Researcher: A phenylalanine sits among the charged residues of a helix in this binding site, with strands and loops alongside. The target is a DUF4911 domain-containing protein from Desulfocapsaceae, possibly just one domain of it.

Its sequence is: MAVLKTQYLRISKDKFHYLKFILEGYDNLAILSSFDNNGVVVLRYPDGLSRELFELLESIAVDIGPGF

The starting design, a 78-residue minibinder, is: SPELPEEFREVVETMLEIVKEDRSEEGLGEVLFIIAAQSKAAKGNPVAKEKYEELLEIVRANRGNPDKIIEALEKALQ

Structure prediction before any mutation:
Amino acid sequence: MAVLKTQYLRISKDKFHYLKFILEGYDNLAILSSFDNNGVVVLRYPDGLSRELFELLESIAVDIGPGF
Amino acid sequence: SPELPEEFREVVETMLEIVKEDRSEEGLGEVLFIIAAQSKAAKGNPVAKEKYEELLEIVRANRGNPDKIIEALEKALQ
């Protein structure tokens, strides 16, 4: 059984479905398992795919990242 | 050295809090996500954009060393 890691991210609250659709298009590189009222999502992903996941997240960060 | 915008300080302080509370690969991943978002969003402020890009490179180069990342973030607040 692959070892699954958990990544917490704060995203823009209106971008949950956008992130979900992107991850599905990448063969479910990570699975969205929850989304809370503060815009925090939980991503579960195989340990061996960390680099691929973070490269994807960095590439879309401007579209989904939190505001300040 | 150029004057640091108020938003820049708030972003850096948030990232410091994250890394200080979570020194794991996951905490650093969240910091990378924030810097990447802010670097692209700062195109209208070349001073901030350059600083975010500098931090992004430092964090990418030091993914296994949270102490160096904290040092870089603290230096950015000087």

Modeller: All the structures and binding outcomes here are computed predictions, with no experimental measurement behind them. Each mutant changes the binder and is compared with the parent, the best design so far.

Researcher: Binder Val11 rests against target Phe68, while Gly29 grazes target Gln7 and Phe54. Tell me whether Val11→Leu/Gly29→Asp affects binding.

Modeller: It seems to: predicted binding weakens, and the parent stays. No reliable pose emerges. Aspartate may fit poorly beside the target's Phe54 ring, but the leucine could also be responsible.

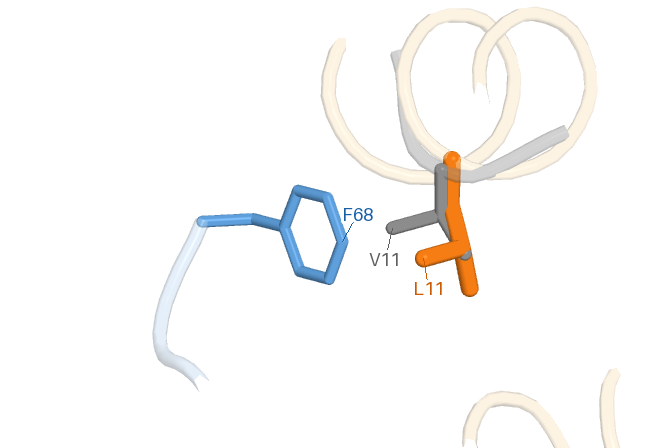
Val11→Leu near target Phe68, laid onto the parent's pose, with the old side chain gray, the new one orange and target residues blue. Dashes in these pictures mark polar contacts in a single prediction; a bond that most other predictions lack is treated as absent in the text.

Researcher: Binder Thr14 also touches target Phe68, and Ala36 meets target Glu58. Is Thr14→Glu/Ala36→Lys bad news for binding?

Modeller: Yes, predicted binding suffers, so neither change is kept. The placement is uncertain, leaving no evidence that the lysine pairs with target Glu58. Either long, charged side chain may be hard to accommodate.

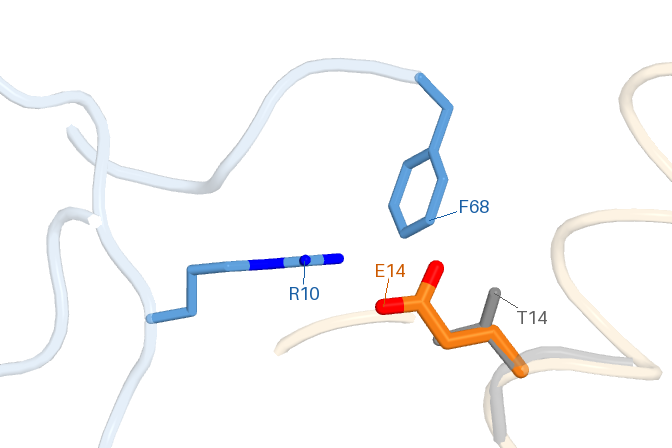
Thr14→Glu on the parent's pose, beside target Arg10 and Phe68.

Researcher: Binder Glu30 only brushes target Gln7, Tyr8 and Arg10, and Lys40 lies against target Val62. Imagine Glu30→Val/Lys40→Pro. How would its affinity compare?

Modeller: Its predicted affinity is far higher, and it becomes the parent. Val30 packs against target Gln7 and Leu9, while Pro40 keeps the Val62 contact. Binder Glu25 trades its salt bridge with target Lys5 for contact with Arg51. A compact, nonpolar valine plausibly suits the target's strand, though neither change is tested alone.

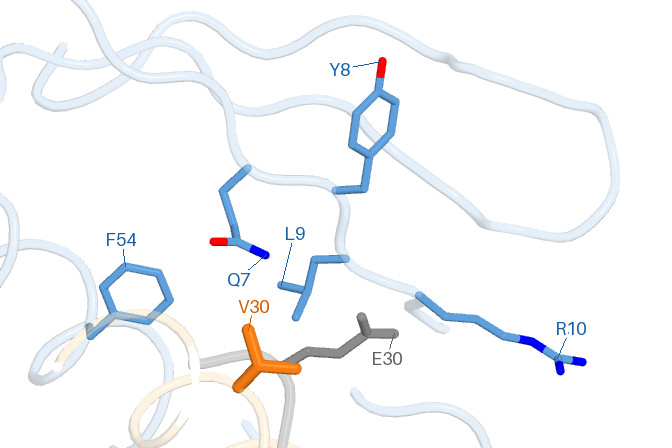
Glu30→Val among target Gln7, Tyr8, Leu9, Arg10 and Phe54.

Researcher: Binder Glu26 pairs with target Lys5, hydrogen-bonds to Ser50 and touches Phe54, but lies near the like-charged Asp47. Binder Leu32 touches target Glu58. Does Glu26→Asp/Leu32→Arg disrupt association?

Modeller: No, modelled association is promoted, and both changes carry forward. Asp26 keeps its links to target Lys5, Ser50 and Phe54, adds a hydrogen bond to Tyr45 and is no longer close to Asp47. Arg32 forms a salt bridge with target Glu58. Better charge matching at either position could explain the gain.

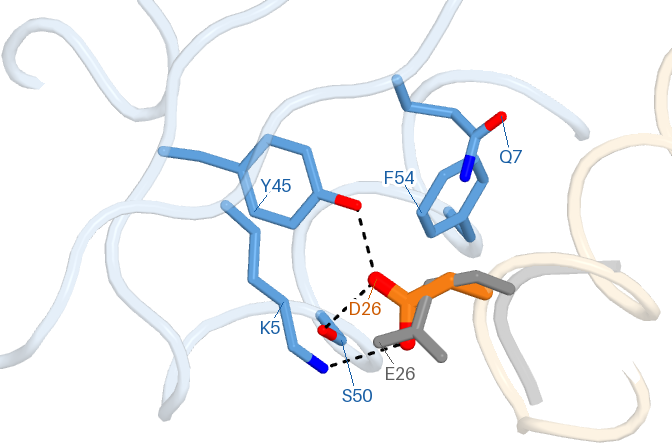
Glu26→Asp with target Lys5, Tyr45, Ser50 and Phe54.

Researcher: Alongside those salt bridges, binder Glu25 now touches target Ser50, and Gly29 skims target Phe54. What happens to binding in Glu25→Ala/Asp26→Thr/Gly29→Trp/Arg32→Tyr?

Modeller: It is predicted to fall sharply, so the parent stands. There is no dependable pose. The mutant removes the charges behind both bridges and puts a large ring where glycine has no side chain, any of which might hurt.

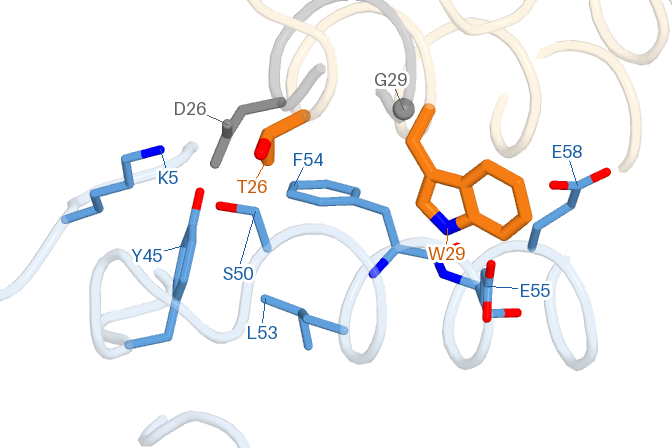
Asp26→Thr/Gly29→Trp on the parent's pose, near target Lys5, Tyr45, Ser50 and Phe54.

Researcher: Binder Phe33 nestles among target Leu9, Leu57, Ala61, Ile64 and Gly65, and Pro40 touches target Val62. Binder Glu21 and Ile35 have no lasting contacts. Tell me whether Glu21→Arg/Phe33→Tyr/Ile35→Leu/Pro40→Lys affects binding.

Modeller: It seems to: predicted binding improves, making this the parent. Tyr33 stays in the hydrophobic patch and hydrogen-bonds to the backbone of target Arg10. The restored Lys40 touches target Val62, while Arg21 and Leu35 make no steady contact. The new hydrogen bond may help, but its share cannot be separated out.

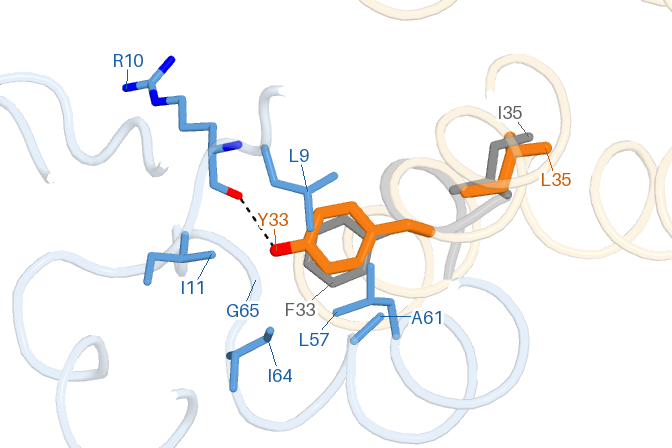
Phe33→Tyr/Ile35→Leu with target Leu9, Arg10, Leu57, Ala61 and Ile64.

Researcher: Binder Val30 now lies against target Gln7 and Phe54, with Asp26, Tyr33 and Lys40 placed as you describe. Is Asp26→Glu/Val30→Tyr/Tyr33→Leu/Lys40→Phe bad news?

Modeller: Yes, computed binding suffers badly, and the mutant is dropped. It finds no convincing placement. Leucine may underfill the patch that the ring occupies, or tyrosine at 30 may crowd the target's strand.

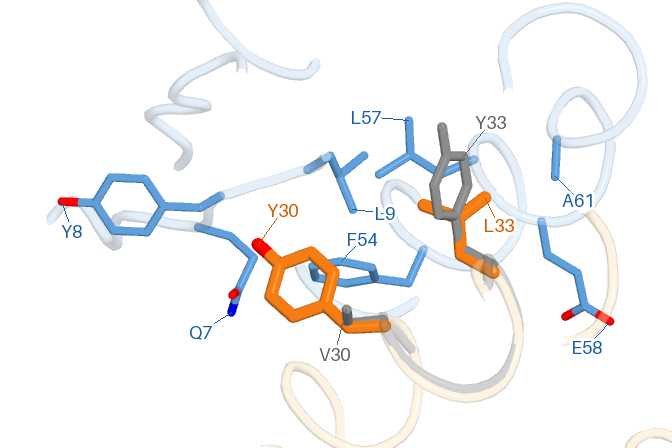
Val30→Tyr/Tyr33→Leu on the parent's pose, near target Gln7, Leu9, Phe54 and Leu57.

Researcher: Binder Arg63, in a loop, pairs with target Glu55 but sits near the positive Arg51. Imagine changing it along with the ring in the hydrophobic patch, as Tyr33→Arg/Arg63→Glu. How would affinity compare?

Modeller: Expected affinity is far lower, and the parent remains. The pose is unresolved. A charge among the target's nonpolar side chains is probably costly, and glutamate at 63 could repel target Glu55 even if it suits Arg51.

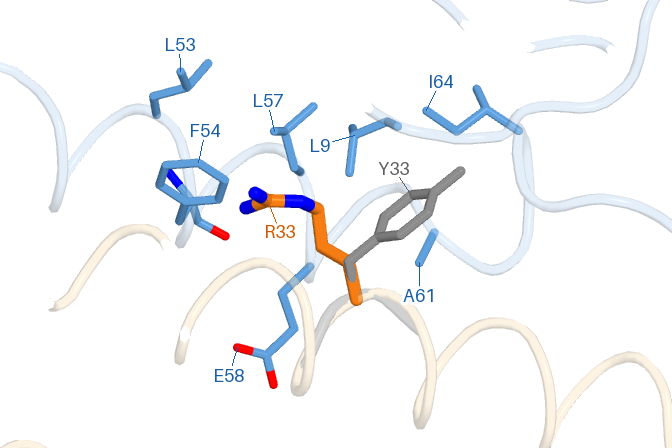
Tyr33→Arg on the parent's pose, among target Leu9, Leu57, Ala61 and Ile64.

Researcher: Binder Ala41 just reaches target Pro66 and Phe68, while Tyr33 has its packing and backbone hydrogen bond. Does Tyr33→Trp/Ala41→Trp disrupt association?

Modeller: Yes, predicted association is severely disrupted, and neither change stays. Yet Trp33 keeps the packing and the bond to target Arg10, and adds target Ile11 and Gly65. Trp41 touches target Gly67. These contacts do not explain the loss.

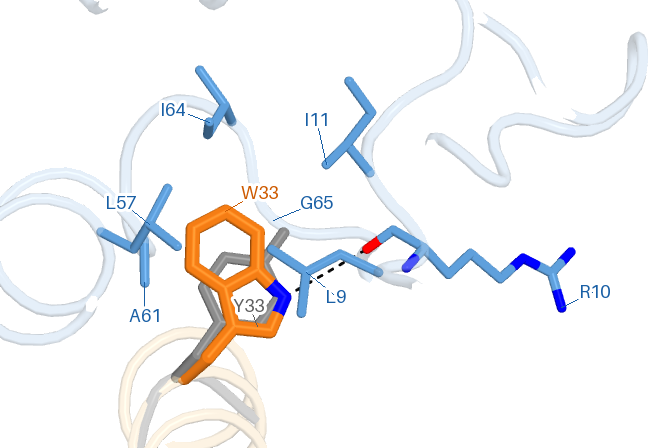
Tyr33→Trp with target Leu9, Arg10, Ile11, Leu57 and Gly65.

Researcher: Binder Arg32 pairs with target Glu58, and Ala37 sits against target Ala61. What happens to binding in Arg32→Glu/Ala37→Gly?

Modeller: It drops steeply in the prediction, so the parent is kept. No trustworthy pose appears. Reversing the charge probably sets acid against acid, while glycine removes a packing methyl group and tends to loosen a helix.

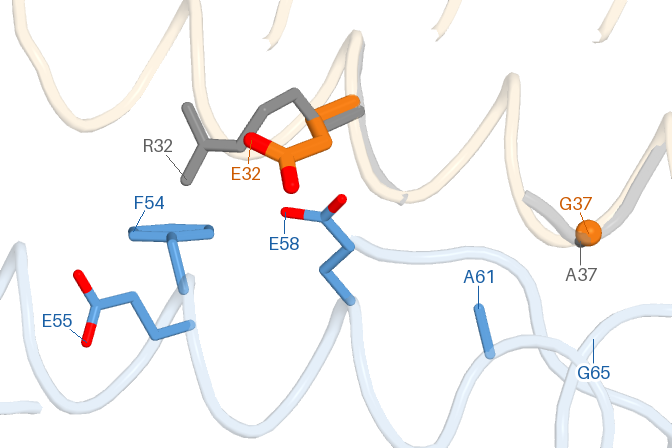
Arg32→Glu/Ala37→Gly on the parent's pose, near target Glu55, Glu58 and Ala61.

Researcher: Binder Asp26 bonds with target Lys5, Tyr45 and Ser50, and Ala36 lightly touches target Glu58, Ala61 and Val62. Tell me whether Asp26→Thr/Ala36→Asn affects binding.

Modeller: It seems to: modelled binding weakens greatly, and the mutant is set aside. Its placement is unclear. Threonine cannot form the salt bridge, and asparagine may crowd the target's helix, so either could contribute.

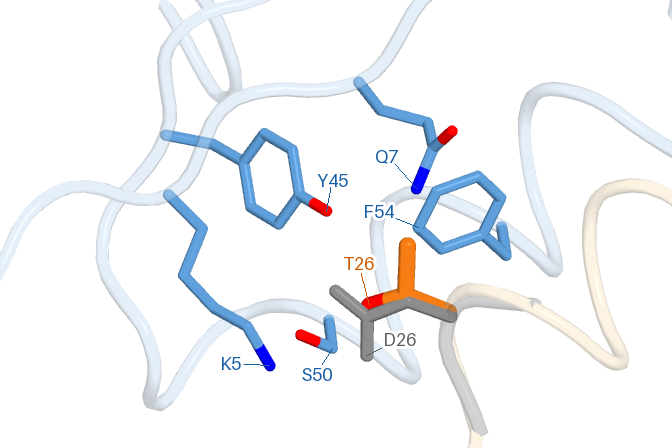
Asp26→Thr on the parent's pose, beside target Lys5, Tyr45 and Ser50.

Researcher: Binder Arg60 and Arg63 pair with target Glu58 and Glu55 respectively, Tyr33 occupies the patch, and Ala36 skirts the target's helix. Is Tyr33→Trp/Ala36→Pro/Arg60→Ala/Arg63→Lys bad news?

Modeller: Yes, predicted binding suffers heavily, and the parent holds. The binder adopts a different pose, with Trp33 against target Leu9, Phe54, Leu57 and Phe68, and the other changed residues lacking steady contacts. Proline may distort the binder's second helix, and the lost salt bridges could add to the cost.

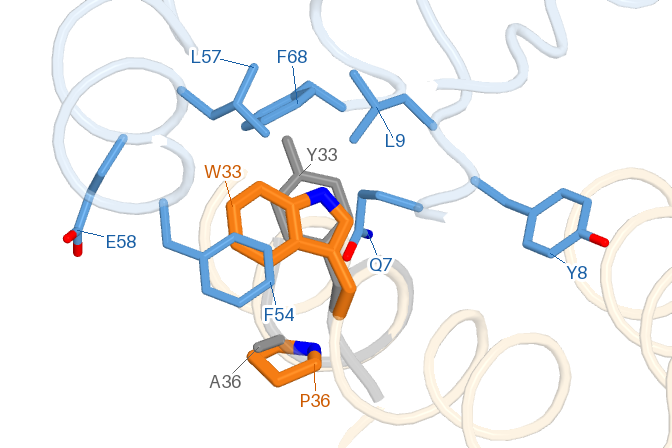
Tyr33→Trp/Ala36→Pro near target Leu9, Phe54, Leu57 and Phe68, with the parent laid onto the mutant's pose.

Researcher: Binder Gly29 hardly meets target Phe54, and Lys40 rests on target Val62. Imagine Gly29→Val/Lys40→Ile. How would affinity compare?

Modeller: Computed affinity is much lower, so both changes are discarded. Val29 packs against target Phe54 and Ile40 against Val62, but the pose shifts, and binder Asp26 loses its hold on target Tyr45 and Phe54. A side chain at 29 may wedge the helices apart, although the isoleucine cannot be ruled out.

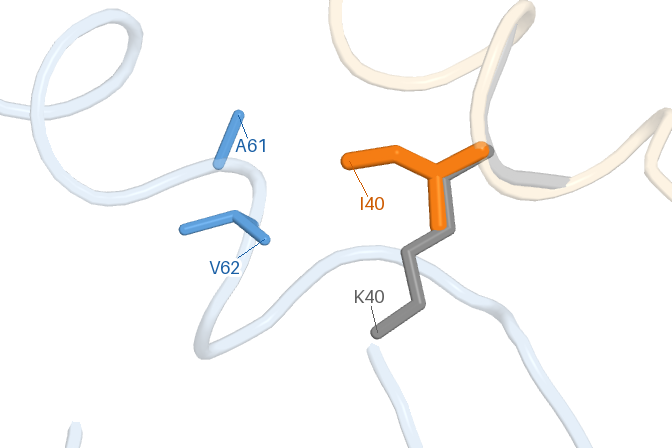
Lys40→Ile near target Ala61 and Val62, with the parent laid onto the mutant's pose.

Researcher: Binder Val30 touches target Gln7 and Phe54, and Tyr33 bonds to the backbone of target Arg10. Does Val30→Gln/Tyr33→Phe disrupt association?

Modeller: No, predicted association is about the same, and the parent is retained. Gln30 hydrogen-bonds to target Gln7 and still touches Phe54. Phe33 loses the backbone bond but fills the patch, reaching target Ile11 and Gly65. Either the hydroxyl matters little or the new contacts compensate.

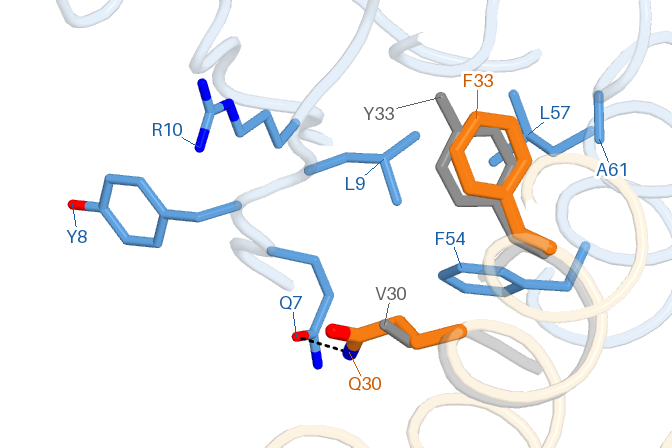
Val30→Gln/Tyr33→Phe with target Gln7, Leu9, Arg10 and Phe54.

Researcher: Binder Glu25 touches target Arg51, Arg32 pairs with target Glu58, Tyr33 sits in the patch, and Lys40 meets target Val62. What happens in Glu25→Thr/Arg32→Leu/Tyr33→Phe/Lys40→His?

Modeller: Binding is expected to go far down, leaving the parent in place. The pose shifts and Thr25 has no stable contact, though Leu32, Phe33 and His40 still pack against the target. The salt bridges from binder positions 32 and 63 are gone. Since phenylalanine at 33 is tolerated in other designs, lost charge pairing seems a likelier cause.

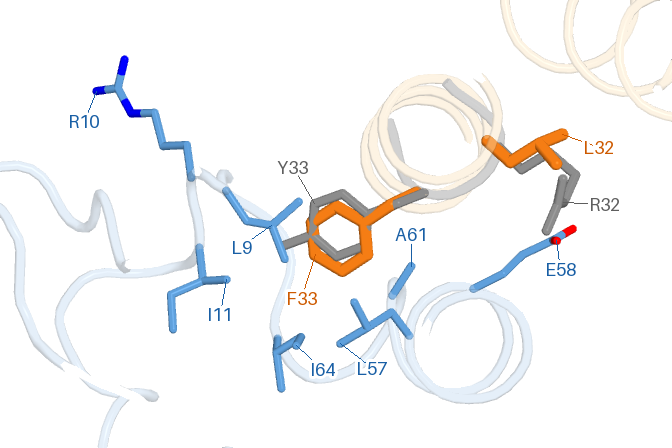
Arg32→Leu/Tyr33→Phe with target Leu9, Arg10, Leu57 and Glu58.

Researcher: Binder Ala37 fits against target Ala61, while Glu25, Arg60 and Arg63 meet target Arg51, Glu58 and Glu55 respectively. Tell me whether Glu25→Asp/Ala37→Met/Arg60→Ala/Arg63→Glu affects binding.

Modeller: It seems to: predicted binding is far weaker, and the changes are not kept. No credible pose results. Methionine may be too large where the helices meet, and neither arginine remains to pair with the target's glutamates.

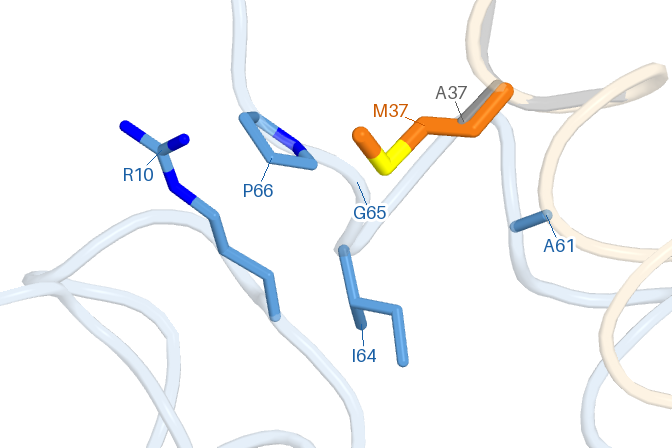
Ala37→Met on the parent's pose, near target Ala61, Ile64, Gly65 and Pro66.

Researcher: Which design comes out best overall?

Modeller: The one carrying Glu21→Arg/Glu26→Asp/Glu30→Val/Leu32→Arg/Phe33→Tyr/Ile35→Leu, with position 40 back at lysine. It is predicted to bind far better than the start, and its interface is confidently modelled.

Its sequence is: SPELPEEFREVVETMLEIVKRDRSEDGLGVVRYILAAQSKAAKGNPVAKEKYEELLEIVRANRGNPDKIIEALEKALQ

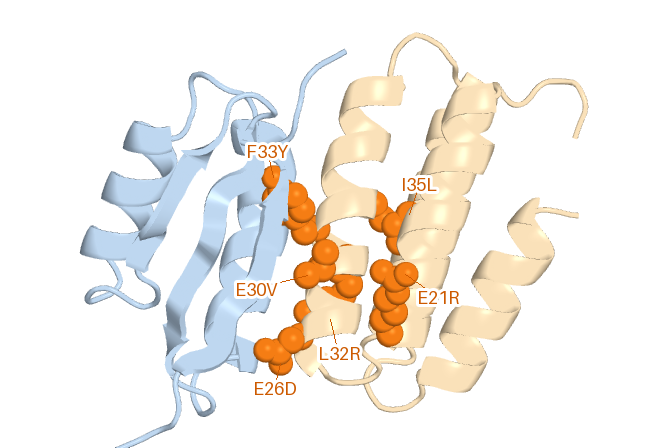
The whole final complex, with the target pale blue, the binder pale orange and side chains that differ from the start as orange spheres.

Researcher: What does this target want from a binder?

Modeller: The predictions favor an interface carried by the binder's second helix. At position 33, they favor tyrosine or phenylalanine against target Leu9, Leu57, Ala61 and Ile64. At 26, they favor a short acid, aspartate, reaching target Lys5, Tyr45 and Ser50. Valine at 30 fits against target Gln7 and Phe54, and glutamine serves comparably when paired with Phe33. Arginines at 32, 60 and 63 complement target Glu58 and Glu55, while binder Glu25 and Lys40 rest against target Arg51 and Val62.

They also favor keeping binder Gly29, Ala36 and Ala37 small. Because every mutant combines changes, the cautions are inferences: avoid bulk at those positions, proline or glycine in place of those alanines, loss of the salt bridges, and leucine, arginine or tryptophan at 33.